User: The target is the DUF4254 domain-containing protein from Nocardia huaxiensis.

Target sequence: MKLSSELWADHRRRRLEPPAPTESAFPTGEALLSAIRNHHIDDHPLTRYANKLGTVHRLLLKIPGTRTMLGIERVELIHAIDSWARTGDPTRQSCGSLGARIDLIAETQVRAYHLLMSEDPGDPRVHAAWHDLAQLVDDYTCATAESAS

Starting antibody Fv: VH: EVQLQESGPSLVKPSQTLSLTCSVTGDSRDDFSLSWIRKFPGNKLEYMGYISFFGRTYYHPSLKSRISITRDTSKNQHYLQLSSVTTEDTATYYCANLSQAYWGEGTLVTVSA VL: DIVLTQSPATLSVTPGDSVSLSCRASQSVSDDLHWYQQKSHESPRLLIKYAKTLMSGIPSRFSGSGSGTDFTLSINSVETEDFGMYFCQQSKKLPFTFGGGTKLEIK

Folding the sequences together gives this model.
Amino acid sequence: MKLSSELWADHRRRRLEPPAPTESAFPTGEALLSAIRNHHIDDHPLTRYANKLGTVHRLLLKIPGTRTMLGIERVELIHAIDSWARTGDPTRQSCGSLGARIDLIAETQVRAYHLLMSEDPGDPRVHAAWHDLAQLVDDYTCATAESAS
Amino acid sequence: EVQLQESGPSLVKPSQTLSLTCSVTGDSRDDFSLSWIRKFPGNKLEYMGYISFFGRTYYHPSLKSRISITRDTSKNQHYLQLSSVTTEDTATYYCANLSQAYWGEGTLVTVSA
Amino acid sequence: DIVLTQSPATLSVTPGDSVSLSCRASQSVSDDLHWYQQKSHESPRLLIKYAKTLMSGIPSRFSGSGSGTDFTLSINSVETEDFGMYFCQQSKKLPFTFGGGTKLEIK
């Protein structure tokens, strides 16, 4: 199960450090993942929104009170992330929505954790989910490093 | 662990504005959209509207000209105002977080001369 | 607005009877149909979500069926604590709407 963690750590070491904190500085992939897990949530708007997206996806897995209201809140979170990104780097719109990207990271991490905690931790879907997550966070890190430069 | 509690006057005169407060307690990270629902005498329930986490509102079309849903995030309070009330607005008013299925206890508001 | 029509309006039964309550939607709501119980001076209590999923703590004598436009709440062997109002509610489309209710009363 932790094979993706080792690959993740090695892959991450090859990246440039994020720029010094400013209003336009992007959180690291690790900060997003920690916020989605509801562990550590710093004051950055994106980590706050990622934390709430994590809660949305956990509730959707548990058959929520109403899917319609969760869907509305999910879309508003995606739009809030995209609005934040437009004030920092409007050219990023050509590469897709940052909100959709962070939403997919949150969904994938919540799903991967759910599969890990299943009665069959050896299920090959566990490894595939963690591999997908590592790729998504790598793509995020690359995209945000290019924008910061 | 989120708790919702409605408060406000129990009696309002016709043509006045009904004003209610919903106090939200518990972990603020669970703070999502808040809805208002009312139950009339005779047991009819009506969805009135919501305010989202980002302050966007939705109002039932039949109430749109008279309703205002607002909030104060620093106090964890949400507000309902319904203007130009008549005796037909007599109802038990509830606030609810429908995403997480939490309901307040409800408060009866009577509109009477 | 999606209109939910509940029938019958009142259902008079003796404890031990089995009953079915109907809710019909004016257009499809898929499985976004929920059943509430409400007793005097209380908040609505969610019994069944998404047409068929029994809420935790609700007795197994309650069950739900249906999808689309026609839904049924069934109570197998009614107990004295079950008397009260029952509402269906759709959450497919805003504004969310409620049925007019079925009053379950002792015969």

All structures and binding effects are computed rather than measured, and could be mistaken.

The first trial is H:Y50R+L:D31Y+L:T53I (H: heavy chain, L: light chain, target unprefixed, each numbered sequentially). Is predicted binding lower or higher?

Advisor: Much lower. In the parent sequence, H:Y50 rests against M69 and I72, L:D31 forms a salt bridge with R67, and L:T53 grazes I63. The variant cannot be placed reliably, but putting charge beside nonpolar residues and removing a salt bridge are both plausible costs.

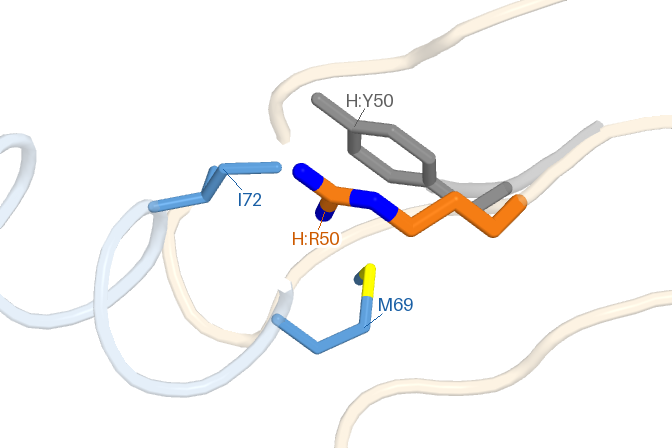
H:Y50R is overlaid on the parent pose near M69 and I72, with the old side chain gray, the new one orange and target residues blue. Dashes in these pictures mark polar contacts in a single prediction; the description keeps to bonds found in a majority of the models.

User: Is H:S52T+H:S99N tolerated without loss of predicted affinity?

Advisor: Yes, with predicted affinity about unchanged. H:T52 keeps serine's hydrogen bond to E76 and adds packing there. H:N99 stays against L70 and trades a backbone hydrogen bond with G65 for a bond to T66. These small polar side chains seem to do comparable jobs, and the parent sequence stays.

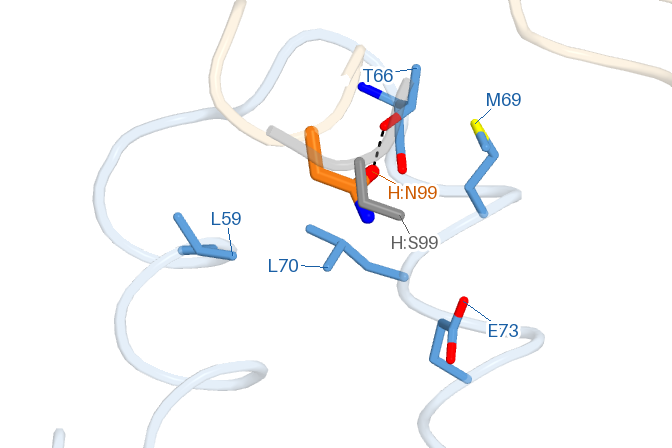
H:S99N is shown with T66, M69 and L70.

User: True or false: compared with the parent sequence, H:F32Y+H:F53R+H:R56N changes modelled binding very little.

Advisor: False; modelled binding deteriorates sharply. H:F32 normally nestles among K52, T55, V56 and E73, while H:F53 touches K52 and H:R56 touches E76. The new contacts are uncertain. An added hydroxyl might crowd the first site, or arginine might repel K52.

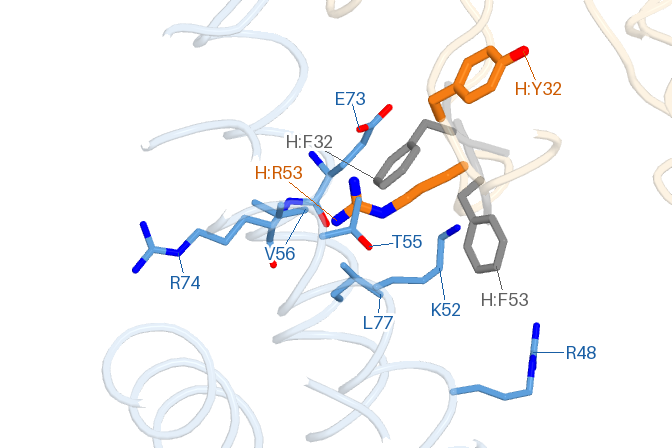
H:F32Y+H:F53R is overlaid on the parent pose near K52, T55, V56 and E73.

User: Is predicted binding lower or higher after H:R29K+H:D31Y+L:Y50S?

Advisor: Lower. H:K29 loses arginine's hydrogen bonds to N38 and K52. The L:Y50 ring covers I63, P64 and R67 and bonds to the R67 backbone, whereas serine only bonds to the G65 backbone. H:Y31 gains contact with T55 and a hydrogen bond to E73, apparently too little to compensate.

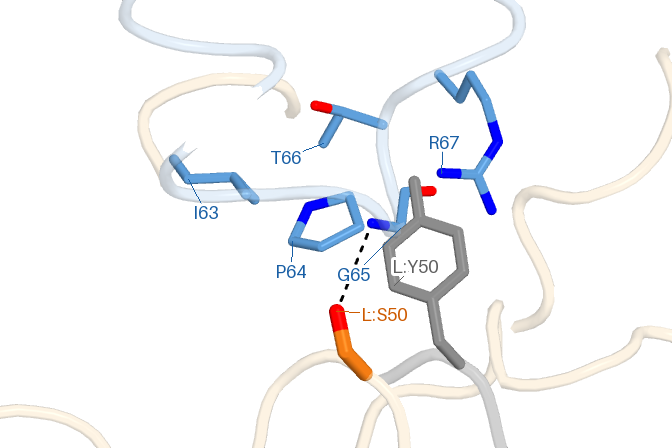
L:Y50S is shown beside the target loop from I63 to R67.

User: Is H:F32R+L:Y50D tolerated without loss of computed affinity?

Advisor: No, computed affinity falls steeply. Both replacements remove aromatic packing, against the K52 helix and the I63 loop respectively. No dependable binding geometry emerges, though burying charges where rings used to sit may be expensive.

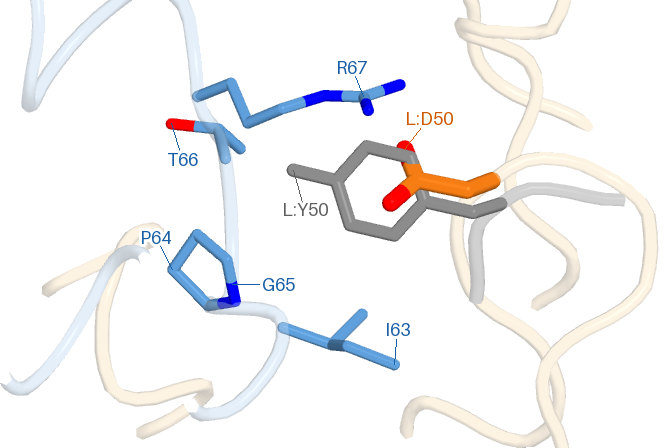
L:Y50D is overlaid on the parent pose near I63, P64 and R67.

User: True or false: H:Y50F+H:S99T+L:D31Y changes predicted binding very little.

Advisor: False; predicted binding is far weaker. H:Y50 loses its hydroxyl near M69 and I72, H:S99 gains a branch near G65 and L70, and L:D31 loses the charge that pairs with R67. The variant's placement is unresolved. Sharing L:D31Y with the first trial makes that replacement a suspect, without isolating it.

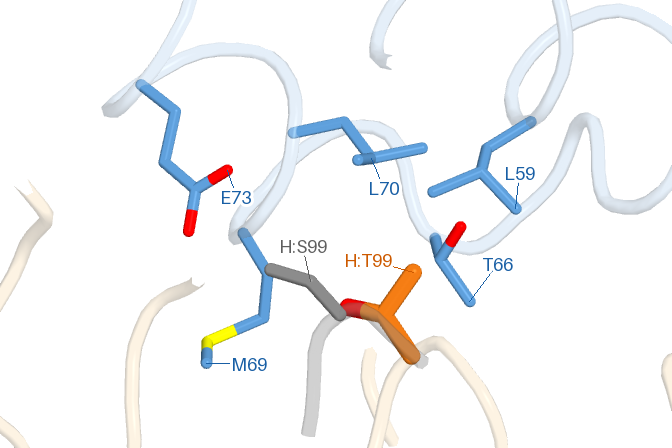
H:S99T is shown with T66, M69 and L70.

User: Is expected binding lower or higher after L:D32N+L:L94F?

Advisor: Much lower. L:D32 also forms a salt bridge with R67, which neutral asparagine cannot reproduce despite its similar shape. L:L94 only brushes I72, though a ring there might cause crowding. Without a trustworthy model of the complex, both explanations remain open.

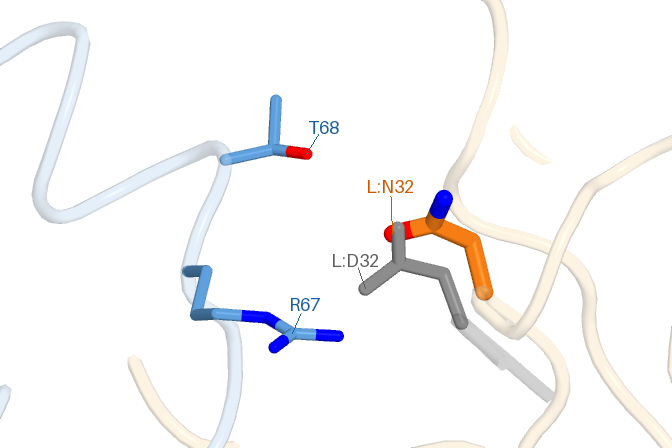
L:D32N is overlaid on the parent pose beside R67 and T68.

User: Is H:F32R+L:D31W tolerated without loss of predicted affinity?

Advisor: No, the predicted loss is large. The ring between K52, T55, V56 and E73 disappears, as does an acidic partner of R67, and the new arrangement is unclear. Earlier trials with arginine at H:32 or an aromatic at L:31 fare similarly, so either could be responsible.

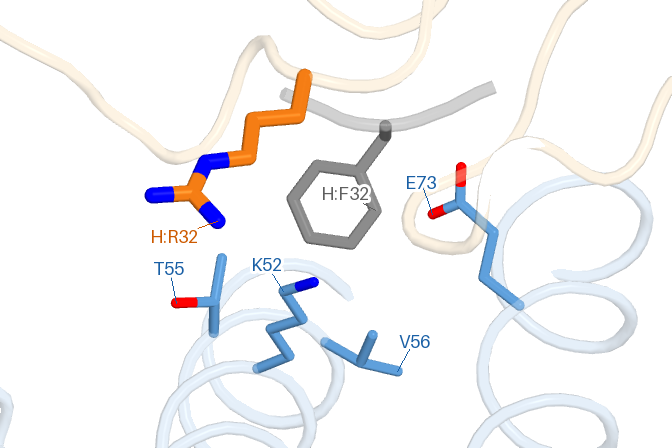
H:F32R is shown among K52, T55, V56 and E73.

User: True or false: H:R29G+L:Y50R changes computed binding very little.

Advisor: False; computed binding deteriorates. Glycine gives up the hydrogen bonds to N38 and K52. L:R50 still lies along P64 and R67, but loses tyrosine's contact with I63 and brings positive charge close to R67. L:K49 also loses its bond to the I63 backbone. Either replacement could account for the decline.

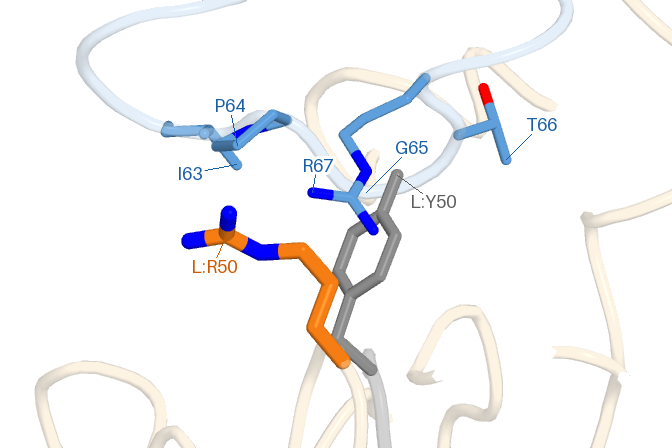
L:Y50R is shown with I63, P64 and R67.

User: Is predicted binding lower or higher after H:F53E+H:F54L?

Advisor: Neither; it is essentially the same. H:E53 remains against K52 and adds a salt bridge to it. H:L54 retains contact with E76 and L77 but not Y49 and A80. Better charge pairing may offset reduced packing. The starting design remains the parent sequence.

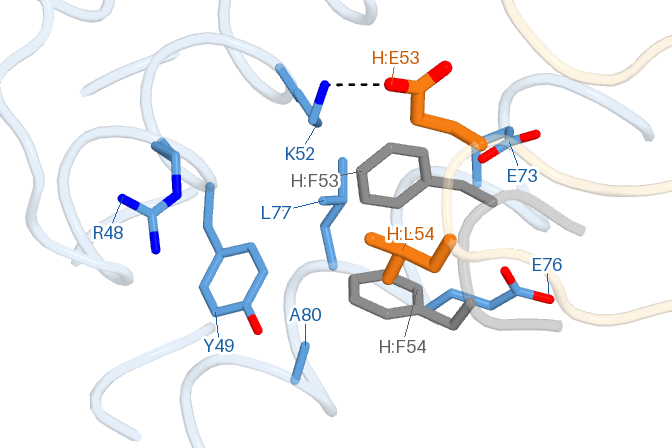
H:F53E+H:F54L is shown with Y49, K52, E76, L77 and A80.

User: Is H:F32L+H:S52T+L:Y50R tolerated without loss of modelled affinity?

Advisor: Yes, and modelled affinity even improves, making this the parent sequence. H:L32 fills the same site among K52, T55, V56 and E73, suggesting that nonpolar bulk suffices without a ring. H:T52 keeps the E76 hydrogen bond and adds packing against E73 and E76. L:R50 spans I63, P64 and R67 despite the like charge.

Elsewhere, H:D30 gains hydrogen bonds to N38 and T55, while H:S33 loses its bonds to E73 and H:S99 its bond to G65. No single replacement can take the credit.

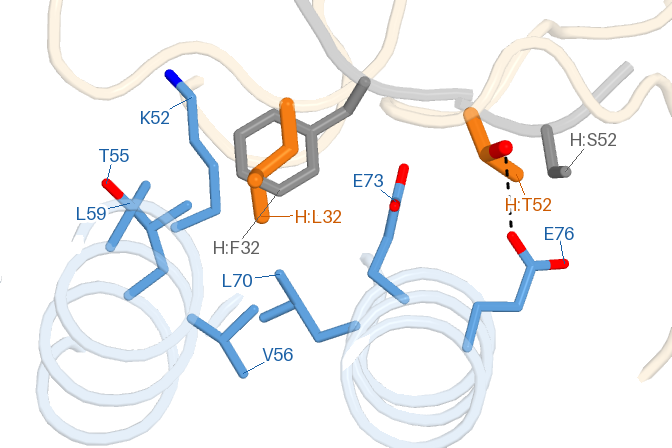
H:F32L+H:S52T is shown with K52, V56, E73 and E76.

User: True or false: compared with this parent sequence, H:F53W+L:S91N changes predicted binding very little.

Advisor: False; predicted binding improves, and both replacements carry forward. Like the phenylalanine before it, H:W53 lies against Y49, K52 and L77 and bonds through its backbone to E73. L:N91 preserves the hydrogen bonds with G65 and T68. L:R50 gains a bond to the P64 backbone, while H:F54 loses touch with E76 and L77. The larger side chains may fit more snugly, but the contacts do not clearly explain the gain.

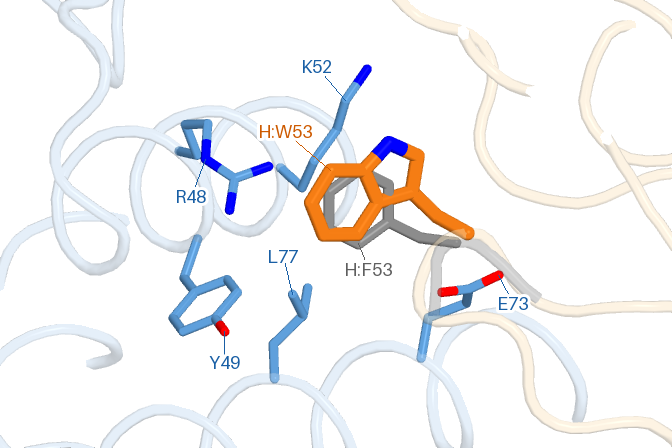
H:F53W is shown with Y49, K52, E73 and L77.

User: Is computed binding lower or higher after H:R29Q+L:K92M+L:L94P?

Advisor: Much lower. H:Q29 touches N38 but loses the backbone hydrogen bond to K52. L:M92 keeps its backbone bond to T68, and L:P94 skims T68 instead of I72. L:K49 also lets go of I63. These modest shifts hardly explain so large a drop; proline may strain the light chain's third binding loop.

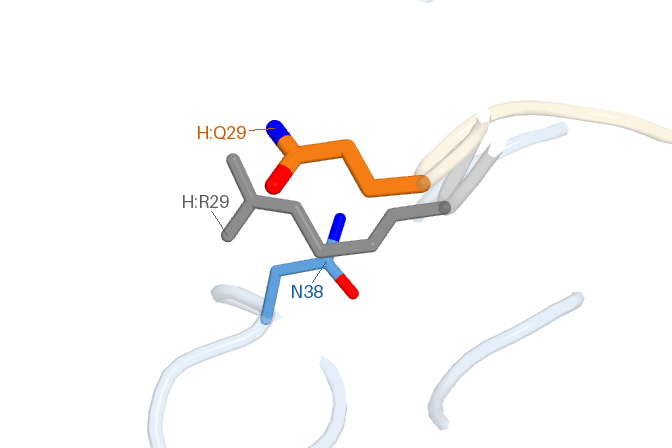
H:R29Q is shown beside N38.

User: Is L:D32Y+L:N91S tolerated without loss of predicted affinity?

Advisor: No, predicted affinity drops. L:Y32 leans against R67 but cannot form aspartate's salt bridge. Restoring L:S91 keeps the G65 bond and exchanges the T68 bond for contact with T66. A preference for an acid at L:32 would fit both this and the L:D32N trial, although the reversion may contribute.

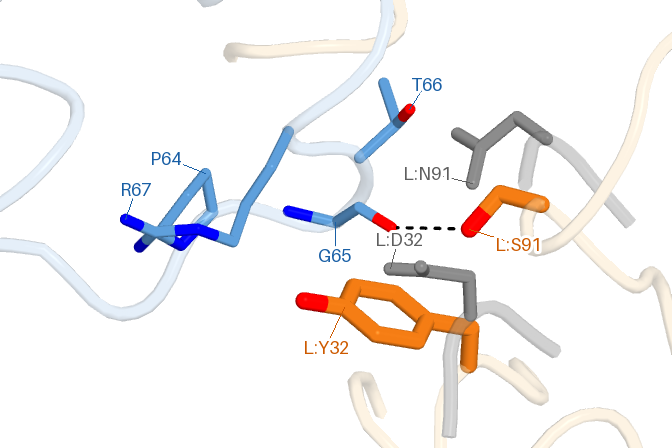
L:D32Y+L:N91S is shown with G65, T66 and R67.

User: True or false: H:F54L+H:S99N changes modelled binding very little.

Advisor: False; modelled binding improves, and both replacements are kept. In the parent sequence H:F54 reaches Y49 and A80, whereas leucine meets Y49, E76 and L77. H:N99 retains the hydrogen bond to T66 with less packing, and H:W53 now reaches R48. Each replacement appears in an earlier neutral trial, so their value may depend on context, with leucine perhaps fitting better beside tryptophan.

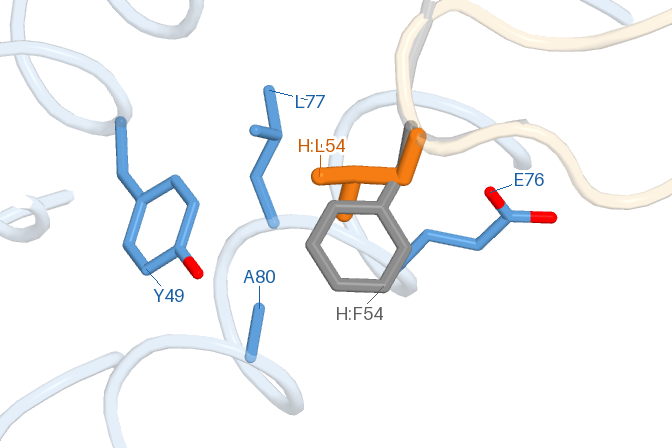
H:F54L is shown with Y49, E76, L77 and A80.

User: Which design is best overall?

Advisor: The one carrying H:F32L+H:S52T+H:F53W+H:F54L+H:S99N+L:Y50R+L:S91N. It is predicted to bind far better than the start, with a confidently modelled interface.

Final sequence: VH: EVQLQESGPSLVKPSQTLSLTCSVTGDSRDDLSLSWIRKFPGNKLEYMGYITWLGRTYYHPSLKSRISITRDTSKNQHYLQLSSVTTEDTATYYCANLNQAYWGEGTLVTVSA VL: DIVLTQSPATLSVTPGDSVSLSCRASQSVSDDLHWYQQKSHESPRLLIKRAKTLMSGIPSRFSGSGSGTDFTLSINSVETEDFGMYFCQQNKKLPFTFGGGTKLEIK

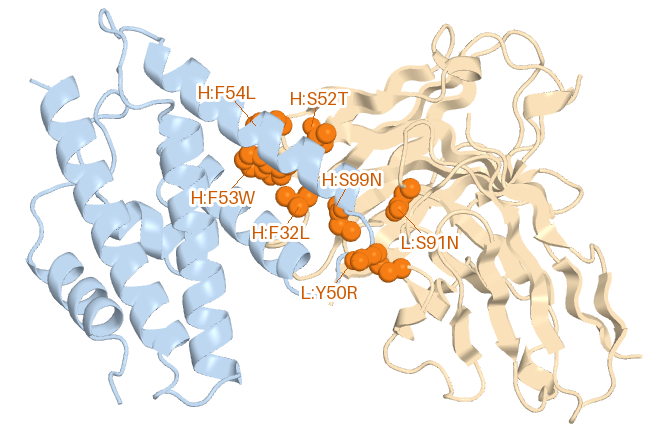
The final complex shows the target in pale blue and the binder in pale orange, with side chains that differ from the start as orange spheres.

User: What does this target want from a binder?

Advisor: Every trial combines replacements, so individual preferences are inferred. Against the target's helices, the predictions favor nonpolar packing: leucine at H:32 by T55 and V56, a large aromatic at H:53 by Y49 and K52, and leucine at H:54 by L77. A small hydroxyl-bearing residue at H:52 bonds to E76, while the rings of H:Y50 and L:F96 cover M69.

Around the target's loop and the adjoining R67, they favor acids at L:31 and L:32 for salt bridges, a side chain at L:50 long enough to span I63, P64 and R67, and asparagines at L:91 and H:99 for hydrogen bonds to G65 and T66.

They argue against removing either acid, replacing H:R29, shortening L:50 to serine or aspartate, or putting arginine or tyrosine at H:32. Replacements at H:Y50 and L:L94 also appear only in designs predicted to bind much more weakly.